# A helical minibinder on the strand and loop surface of GEgh 16

The binder covers a patch of the GEgh 16 protein, from a sordariomycete fungus, where a short strand runs into a long loop with exposed hydrophobic side chains and backbone groups. Structures and binding changes here are all computed, and none was measured at the bench.

Target sequence: MQFATSIFTVLAFATAVNAHGHLIKPLAIMHTGAPQGNPDIRIPAQGCGAGVTISGRAAATFKAGSSGTTTWSMTNGDGGGPLSVSFDTTGKGTSFKDVAKITKNLEGVNGGVSNEVPRGPHDIIFTVPKIKCTGCVMQVRQNIQGKDGFGSCVVVDIV

Starting binder, 65 residues: SEEAYRAYKRALLRLYRRLLRGEMTLRDLAAWWEAATALLYMGRKDPEVARVIPESRERIQREQA

In silico complex, binder last:
């Protein structure tokens, strides 16, 4: 009774607030919502999701055309994907036109995030687009067919 | 629940102390994110949590920049 209740409560709560994964380096903008709100962690392909306010200084600086690294904290997988790394040079977080080529993704060859991928930090390596921006938004997103995906936005500079 | 809140708060404060000592690993940061998001989701009026989360986030971002 207590053991089963505790496991269920932890799994349900973790799924509600930390489903699938998010960026921890650069540290993502948190989905904070209202104090009693639902921390909806789904993000559309052209957006950062509810509860994300794009503000503040760049959390990282990337060099245009060079190799960049970001760290995804894996929470669970369902075979969805691939992960994408994209940039919005307007800084609004509503149009991610500059798509990076990913050179090291999660273990899925086709970019799928299976539940066999170990939990915790995973480096994602990509080629930084040949663009320059101050205060642009980087999106790292797990695509889910037919639904909004999961992921994070973060403010970055590309020099 | 009250037990979950206290557990996440203890984790947050322990990870904050590790951050201040320059000892935070990437796994610690993942744990920090989990604790911070759970505490924000629960939404209690807790001045210590309300102070520590943004202070931690700001320091983490500075160190990563």
């Amino acid at each position: 009774m207590q053991f089963a209740t505790s496991i269920f409560t932890v799994l349900a709560f973790a799924t509600a607030v930390n489903a699938h994964g998010h960026l921890i380096k650069p540290l993502a903008i948190m989905h904070t919502g209202a104090p009693q709100g639902n921390p909806d962690i789904r993000i559309p392909a052209q957006g950062c999701g509810a509860g994300v306010t794009i503000s503040g200084r760049a959390a990282a600086t990337f060099k245009a055309g060079s190799s960049g690294t970001t760290t995804w904290s894996m929470t669970n997988g369902d075979g969805g994907g691939p992960l994408s790394v994209s940039f919005d040079t307007t800084g609004k977080g509503t149009s991610f036109k500059d798509v990076a080529k990913i050179t090291k993704n999660l273990e899925g060859v086709n970019g799928g995030v299976s539940n066999e991928v170990p939990r915790g930090p995973h480096d994602i390596i990509f080629t930084v687009p040949k663009i320059k921006c101050t205060g642009c938004v980087m999106q790292v997103r797990q695509n889910i067919q037919g639904k909004d995906g999961f992921g994070s936005c973060v403010v970055v500079d590309i020099v | 629940s009250e037990e979950a809140y206290r557990a996440y708060k203890r984790a947050l404060l322990r990870l904050y102390r590790r951050l201040l000592r320059g000892e935070m690993t990437l796994r610690d940061l993942a744990a920090w994110w989990e604790a911070a998001t759970a505490l924000l989701y629960m939404g209690r009026k807790d001045p210590e949590v309300a102070r520590v989360i943004p202070e931690s986030r700001e320091r983490i971002q500075r160190e990563q920049a």

At the outset, the binder's second helix lies across target Ile24, Leu27 and Met30 and reaches Phe13, while its third helix follows the target backbone from Ile24 to Ala28. Changes always refer to the binder, and target residues are identified as such.

## 1. Glu34Arg + Gln64Asn

Glu34 grazes target Asn18, while Gln64 hydrogen-bonds to the backbone of target Ile24 and Leu27. The variant is expected to be a weaker binder than the start. Arg34 finds target Pro39, but Asn64 keeps only a contact with target Lys25. The shorter amide probably cannot reach the backbone.

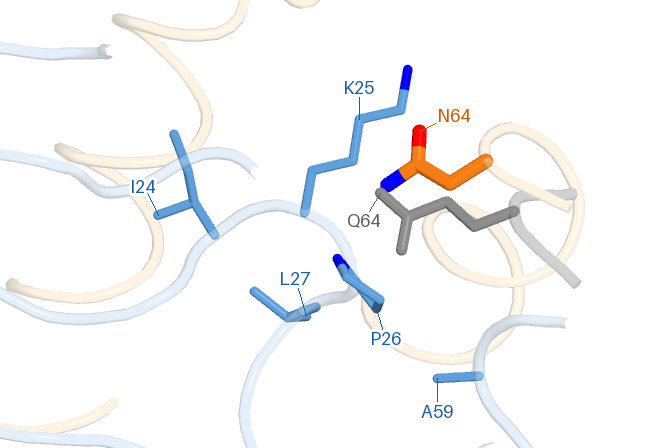
Gln64Asn beside target Ile24 to Leu27, with the old side chain gray, the new one orange and target residues blue. Only one of the repeated predictions is pictured each time, with dashes for its possible hydrogen bonds; a bond that most other predictions lack is treated as absent in the text.

## 2. Arg27Ser + Tyr41Thr

Arg27 rests on target Pro121, and Tyr41 on target Phe13, Val17 and Pro39. Predicted binding is about the same. Both small replacements make only glancing contact, and the binder moves, loosening its hold on target Phe13 as Trp33 gains target Pro39. That gain may offset the losses.

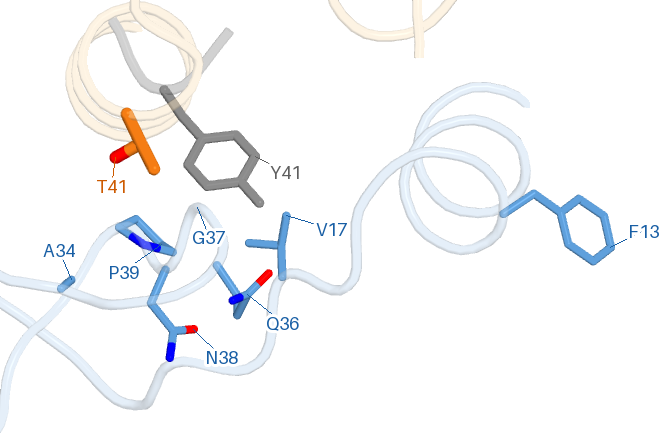
Tyr41Thr with target Phe13, Val17, Ala34 and Pro39.

## 3. Arg57Lys + Ile60Leu

In the third helix, Arg57 and Ile60 both touch target Leu27. Arg57 also contacts target Met30 and hydrogen-bonds to the backbone of target Ala28. A weaker binder is expected. Both replacements still reach target Leu27, but lysine loses the other interactions, suggesting that arginine's longer, forked end suits this loop.

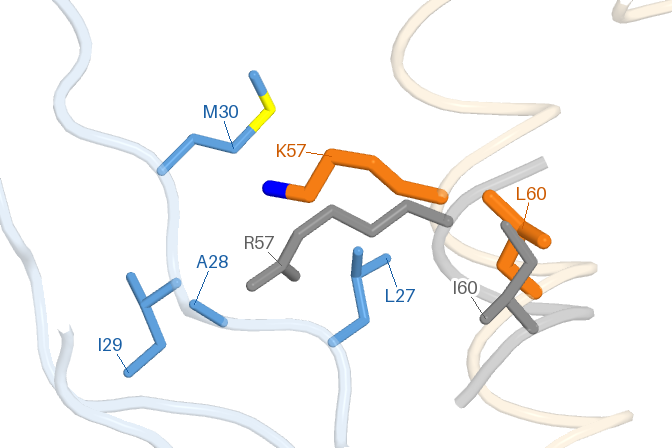
Arg57Lys + Ile60Leu against target Leu27 to Met30.

## 4. Ile60Tyr + Gln64Tyr

Ile60 and Gln64 sit a turn apart, meeting target Leu27 and the neighbouring backbone. This variant is expected to be a much weaker binder, and it cannot be placed reliably on the target. The rings may be too bulky for so close an approach.

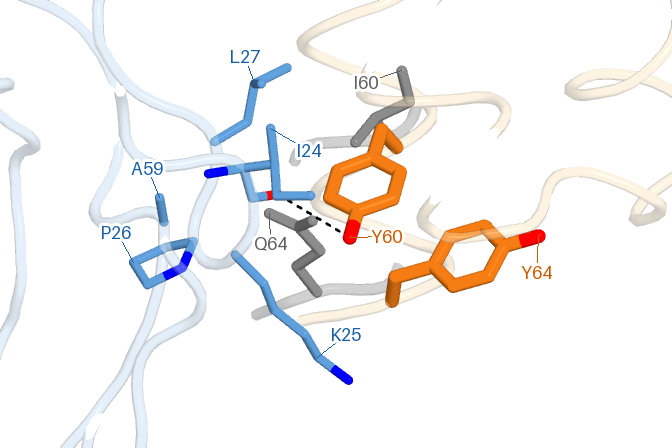
Ile60Tyr + Gln64Tyr near target Ile24 to Leu27 and Ala59.

## 5. Ala38Val + Glu58Arg

Ala38 touches target Phe13, and Glu58 forms a salt bridge with the target's Arg57. The expected strength hardly moves. Val38 adds target Val17, while Arg58 has no lasting partner. Either the effects cancel or neither matters much.

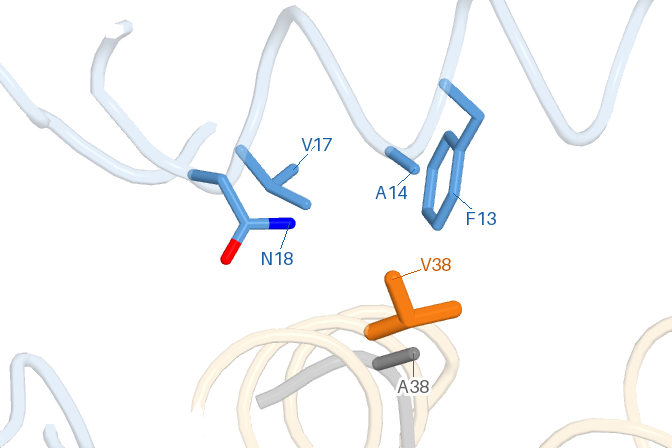
Ala38Val beside target Phe13 and Val17.

## 6. Tyr41Ile + Ile60Tyr

Tyr41 spans target Phe13, Val17 and Pro39, while Ile60 leans on target Leu27. The prediction is for a much weaker binder, with no dependable docking arrangement. Tyr60, shared with variant 4, is the likelier cause, though it is never tested alone.

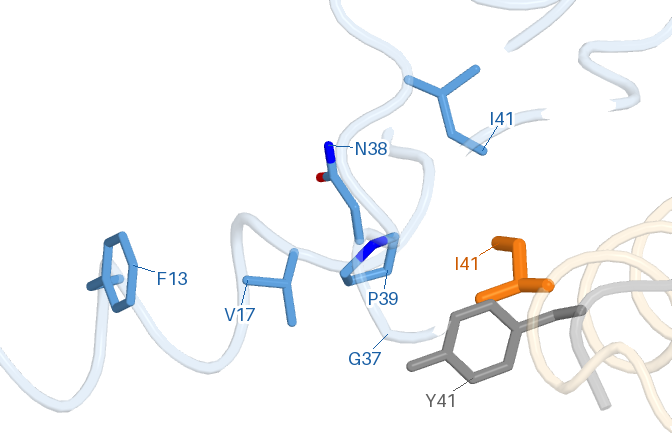
Tyr41Ile with target Phe13, Val17 and Pro39.

## 7. Trp33Thr + Tyr41Ser

Trp33 covers target His22, Leu27, Ala28 and Met30, with hydrogen bonds to target Asn18 and His22. Tyr41 lies against target Phe13, Val17 and Pro39. Together the changes are expected to leave binding roughly level. The binder repositions, with Thr33 on target His22 and Ile24 and Ser41 skimming target Val17. The contacts do not explain why losing so much surface costs so little.

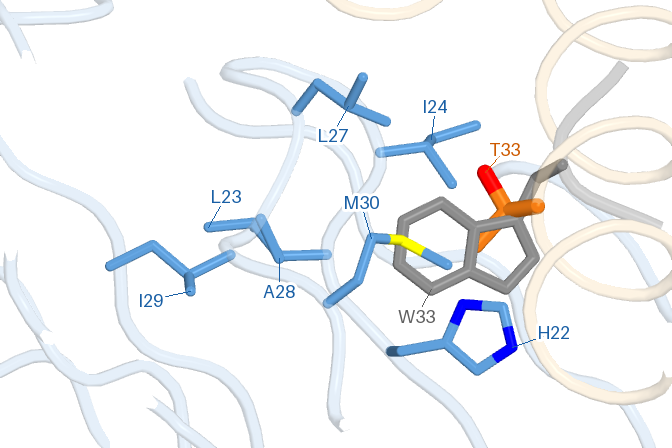
Trp33Thr among target His22, Ile24, Leu27 and Met30.

## 8. Leu26Met + Arg62His

Leu26 sits against target Ile24, Lys25 and Pro121, and Arg62 lies near the like charge of target Arg57. The variant is expected to bind about as well as the start, which is still the running best. Met26 adds target Thr71, and His62 makes no persistent contact. The apparent charge repulsion may have mattered little.

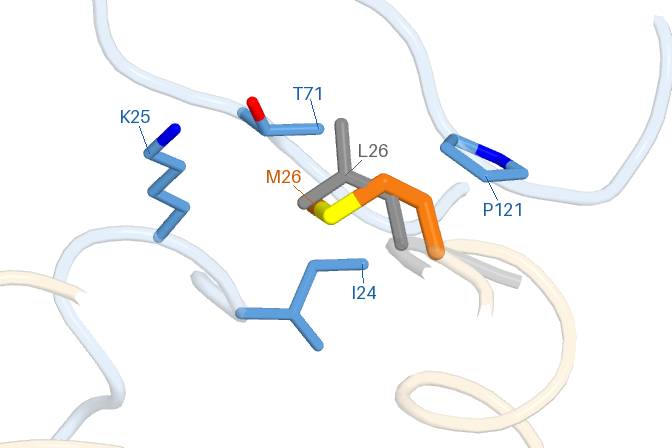
Leu26Met with target Ile24, Lys25, Thr71 and Pro121.

## 9. Ala30Arg + Gln64Lys

Ala30 lightly touches target Ile24 and Ser73, and Gln64 bonds to the target backbone. A much weaker binder is expected, and its placement is uncertain. Arginine may crowd the site, while lysine cannot both donate and accept hydrogen bonds as glutamine does.

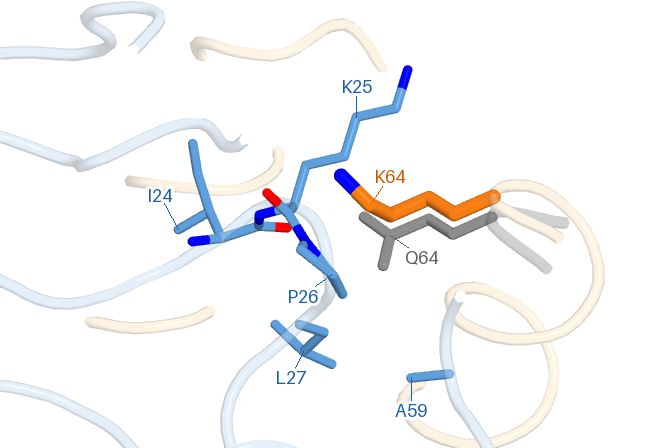
Gln64Lys near target Ile24 to Leu27, with the variant laid onto the earlier design's pose.

## 10. Trp33Tyr + Tyr41Ser

Trp33 lies between target His22 and Met30, and Tyr41 reaches target Phe13, Val17 and Pro39. This variant is expected to be a stronger binder and becomes the running best. In an altered position, Tyr33 retains the tryptophan's packing partners, adds target Pro39 and hydrogen-bonds to the backbone of target Ile29. Ser41 makes little contact, and Arg27 gains a bond to the backbone of target Arg119. Variant 7 differs only at position 33, so tyrosine outdoes threonine here, probably by combining a broad ring with a well-placed hydroxyl.

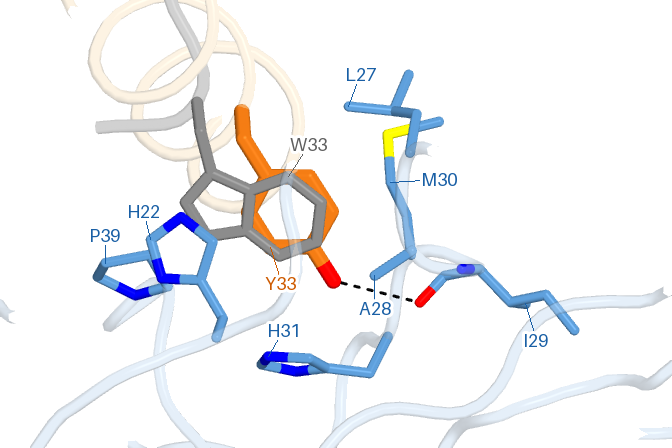
Trp33Tyr with target His22, Leu27 to His31, and Pro39.

## 11. Ala30Asp + Tyr33Trp

Ala30 brushes target His22, Ile24 and Ser73, next to Tyr33 and its bond to target Ile29. The result is expected to be a weaker binder than the running best. Asp30 hydrogen-bonds to target His22 and Ser73, and Trp33 to the backbone of target Pro39, but the bonds to target Ile29 and Arg119 disappear. Stripping water from a carboxylate may cost more than its new bonds repay.

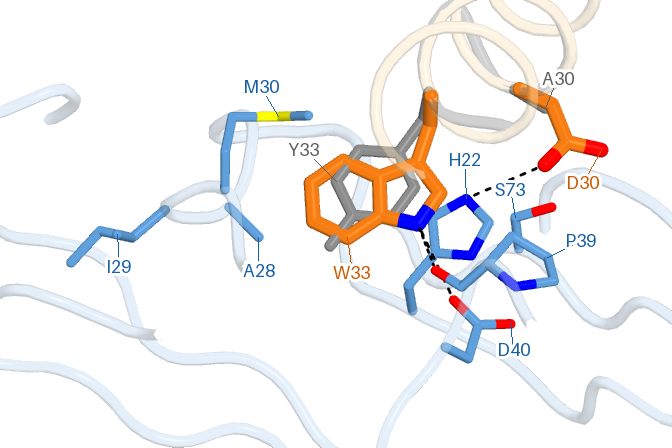
Ala30Asp + Tyr33Trp near target His22, Ile29, Pro39 and Ser73, with the old binder laid onto the new pose.

## 12. Ala36Ile + Leu40Phe

Both positions face target Met30, Ala36 loosely and Leu40 closely. The pair is expected to give a much weaker binder. The larger side chains both contact that methionine, and Phe40 reaches target Gln36 and Gly37. However, the binder is displaced, losing the contacts of Leu26 with target Ile24 and of Trp32 with target Leu27. The added bulk seems to lever it away.

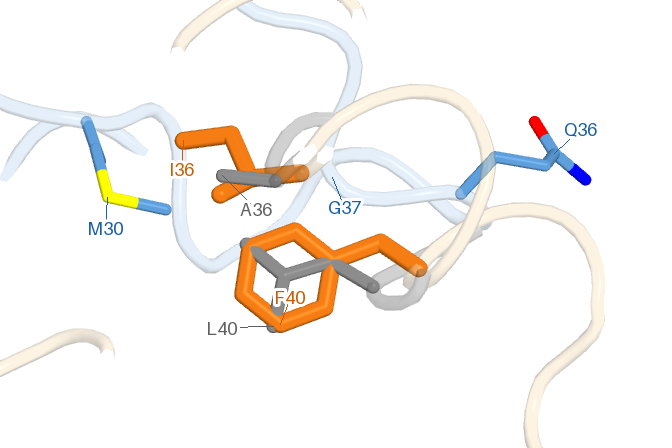
Ala36Ile + Leu40Phe around target Met30, Gln36 and Gly37, with the old binder laid onto the new pose.

## 13. Tyr33Leu + Arg57Phe

Tyr33 bonds to the backbone of target Ile29, and both it and the binder's Arg57 touch target Met30. Expected binding is weaker. Leu33 keeps most of the packing and Phe57 spreads over target Leu27 to Met30, but neither side chain can hydrogen-bond. Hydrophobic coverage alone appears insufficient on this loop.

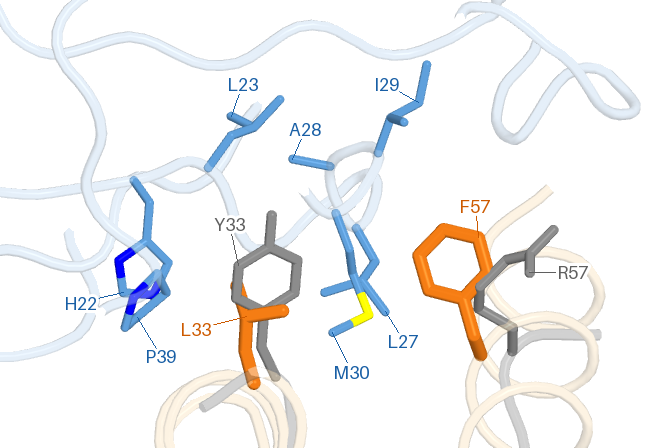
Tyr33Leu + Arg57Phe with target His22, Leu27 to Met30, and Pro39.

## 14. Ala38Asp + Leu40Phe

Ala38 now just grazes target Gly37, while Leu40 rests on target Met30. The variant is expected to be a much weaker binder, with no trustworthy bound arrangement. Phe40 also appears in variant 12, which points to crowding, though the new charge could contribute.

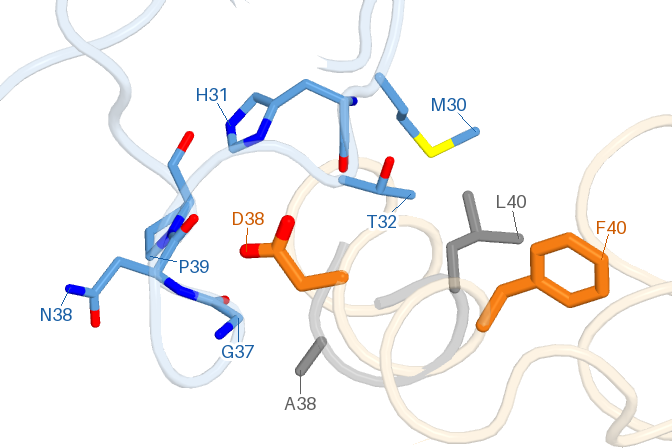
Ala38Asp + Leu40Phe near target Met30 and Gly37, with the variant laid onto the earlier design's pose.

## 15. Arg27Lys + Tyr33Thr

Arg27 bonds to the backbone of target Arg119, and Tyr33 stretches from target His22 to Pro39. A weaker binder is predicted. Lys27 touches only target Pro121 and Thr33 only target His22, while Trp32 and Arg57 let go of target Met30. As the comparison of variants 7 and 10 suggests, threonine is probably too small to replace the ring.

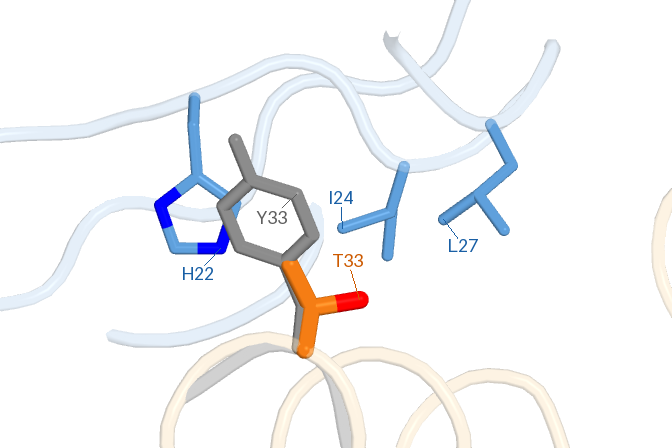
Tyr33Thr beside target His22, Ile24 and Leu27, with the old binder laid onto the new pose.

## 16. Thr37Ser + Gln61Val

Thr37 rests against target Pro39, and Gln61 only skims target Ala59. This pair is expected to make a stronger binder and is carried forward as the running best. Ser37 hydrogen-bonds to target His31 and the backbone of target Pro39, perhaps because shedding a methyl frees its hydroxyl to turn. Val61 lies against target Arg57 and Ala59, and the binder's Arg57 bonds to the backbone of target Leu27 and Ala28. Either change could supply the gain.

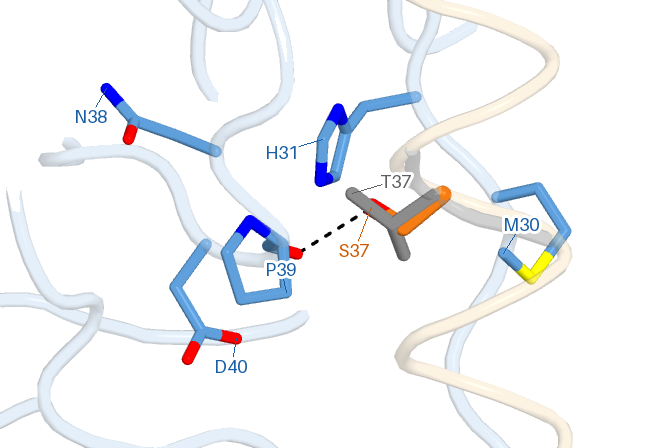
Thr37Ser with target His31 and Pro39, with the old binder laid onto the new pose.

## 17. Ala30Val + Ala35Val

Ala30 sits loosely by target His22, Ile24 and Ser73, and Ala35 has no regular target contact. The variant is expected to be a stronger binder, so both changes join the running best. Val30 only brushes target Ile24, Ser73 and Pro121, and Val35 stays out of the interface. Leu29 gains target Leu27 while other contacts lapse, leaving no clear explanation for the improvement.

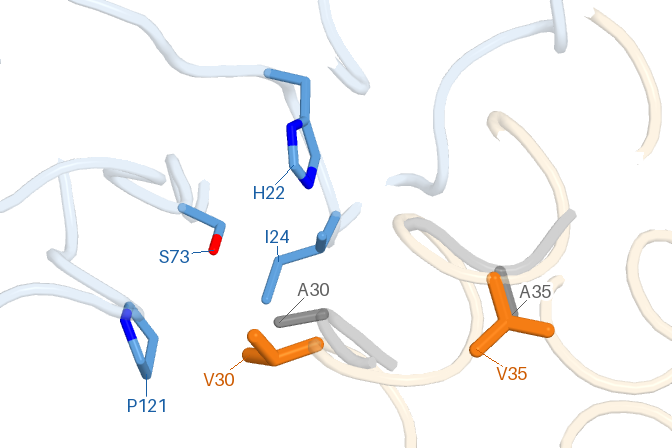
Ala30Val + Ala35Val, with target His22, Ile24, Ser73 and Pro121 drawn.

## 18. Ser41Leu + Arg57Asn

Ser41 lightly touches target Thr32 and Ala34, while the binder's Arg57 bonds to the backbone of target Leu27 and Ala28. A much weaker binder is expected. Asn57 loses those bonds, Leu41 reaches target Val17, and the binder slides, breaking Ser37's bond to target His31. Asparagine is probably too short, and leucine may draw the binder toward the target's hydrophobic N-terminal stretch.

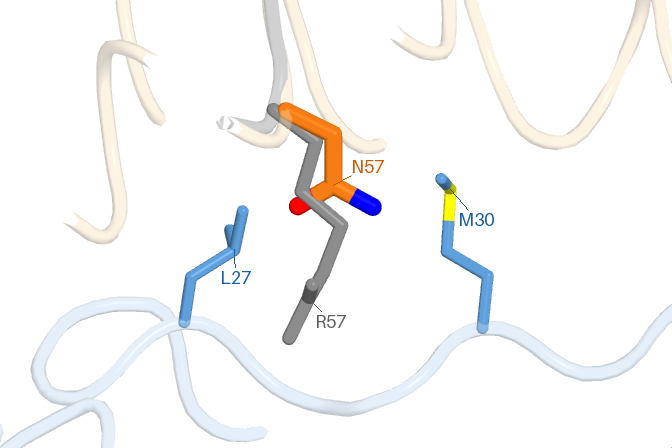
Arg57Asn near target Leu27 and Met30, with the old binder laid onto the new pose.

## 19. Ala36Gly + Ser37Thr

Ala36 grazes target Met30, and Ser37 bonds to target His31 and Pro39. This variant is expected to be a much weaker binder. Thr37 still touches the proline but makes neither bond, echoing variant 16 in reverse. Glycine may also loosen the helix, so the loss cannot be assigned to threonine alone.

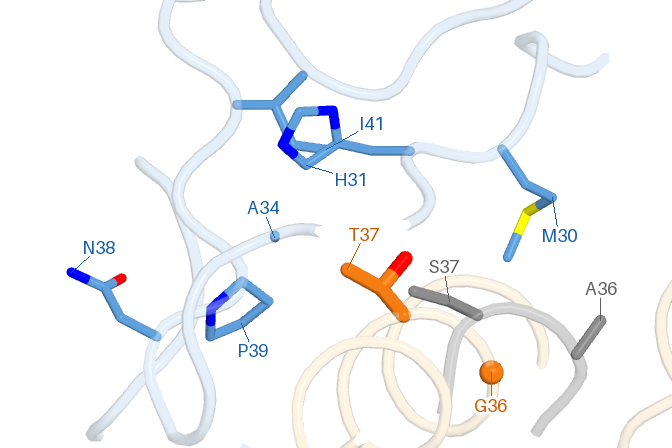
Ala36Gly + Ser37Thr with target Met30, His31 and Pro39.

## What the predictions favor

The best design is variant 17, carrying Ala30Val + Trp33Tyr + Ala35Val + Thr37Ser + Tyr41Ser + Gln61Val. It is expected to be a much stronger binder than the start, and its interface is predicted with confidence.

Final binder: SEEAYRAYKRALLRLYRRLLRGEMTLRDLVAWYEVASALLSMGRKDPEVARVIPESRERIVREQA

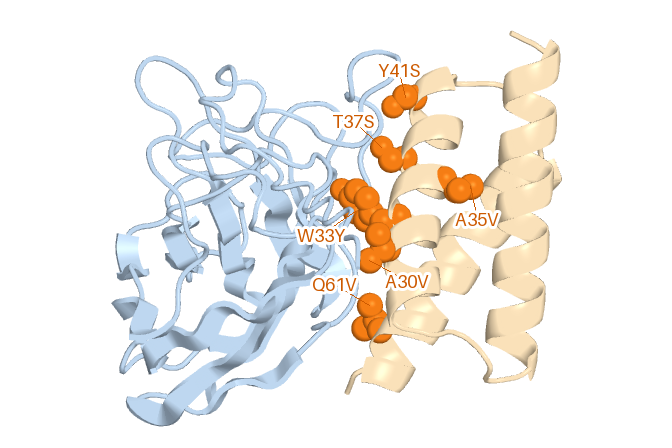
The final complex, with the target pale blue, the binder pale orange and side chains that differ from the start as orange spheres.

The predictions favor closely fitted hydrophobic cover for target Ile24, Leu27 and Met30, shared among binder Leu29, Trp32, Leu40 and Ile60. Tyrosine suits position 33, against target His22 and Met30, while binder Leu26 and Val61 meet target Pro121 and Ala59 at the edges.

Around that core, they favor polar side chains of the proper reach: a small serine at 37 for target His31 and Pro39, and a long arginine at 57 and glutamine at 64 for the target backbone between Ile24 and Ala28. Small, uncharged residues suit 30, 36 and 41, and contact with target Phe13 appears dispensable.

The changes to avoid, judged only in pairs, are aromatic rings at 40 or 60, charge at 30, glycine or added bulk at 36, and replacements that give up the hydrogen bonds at 37, 57 or 64.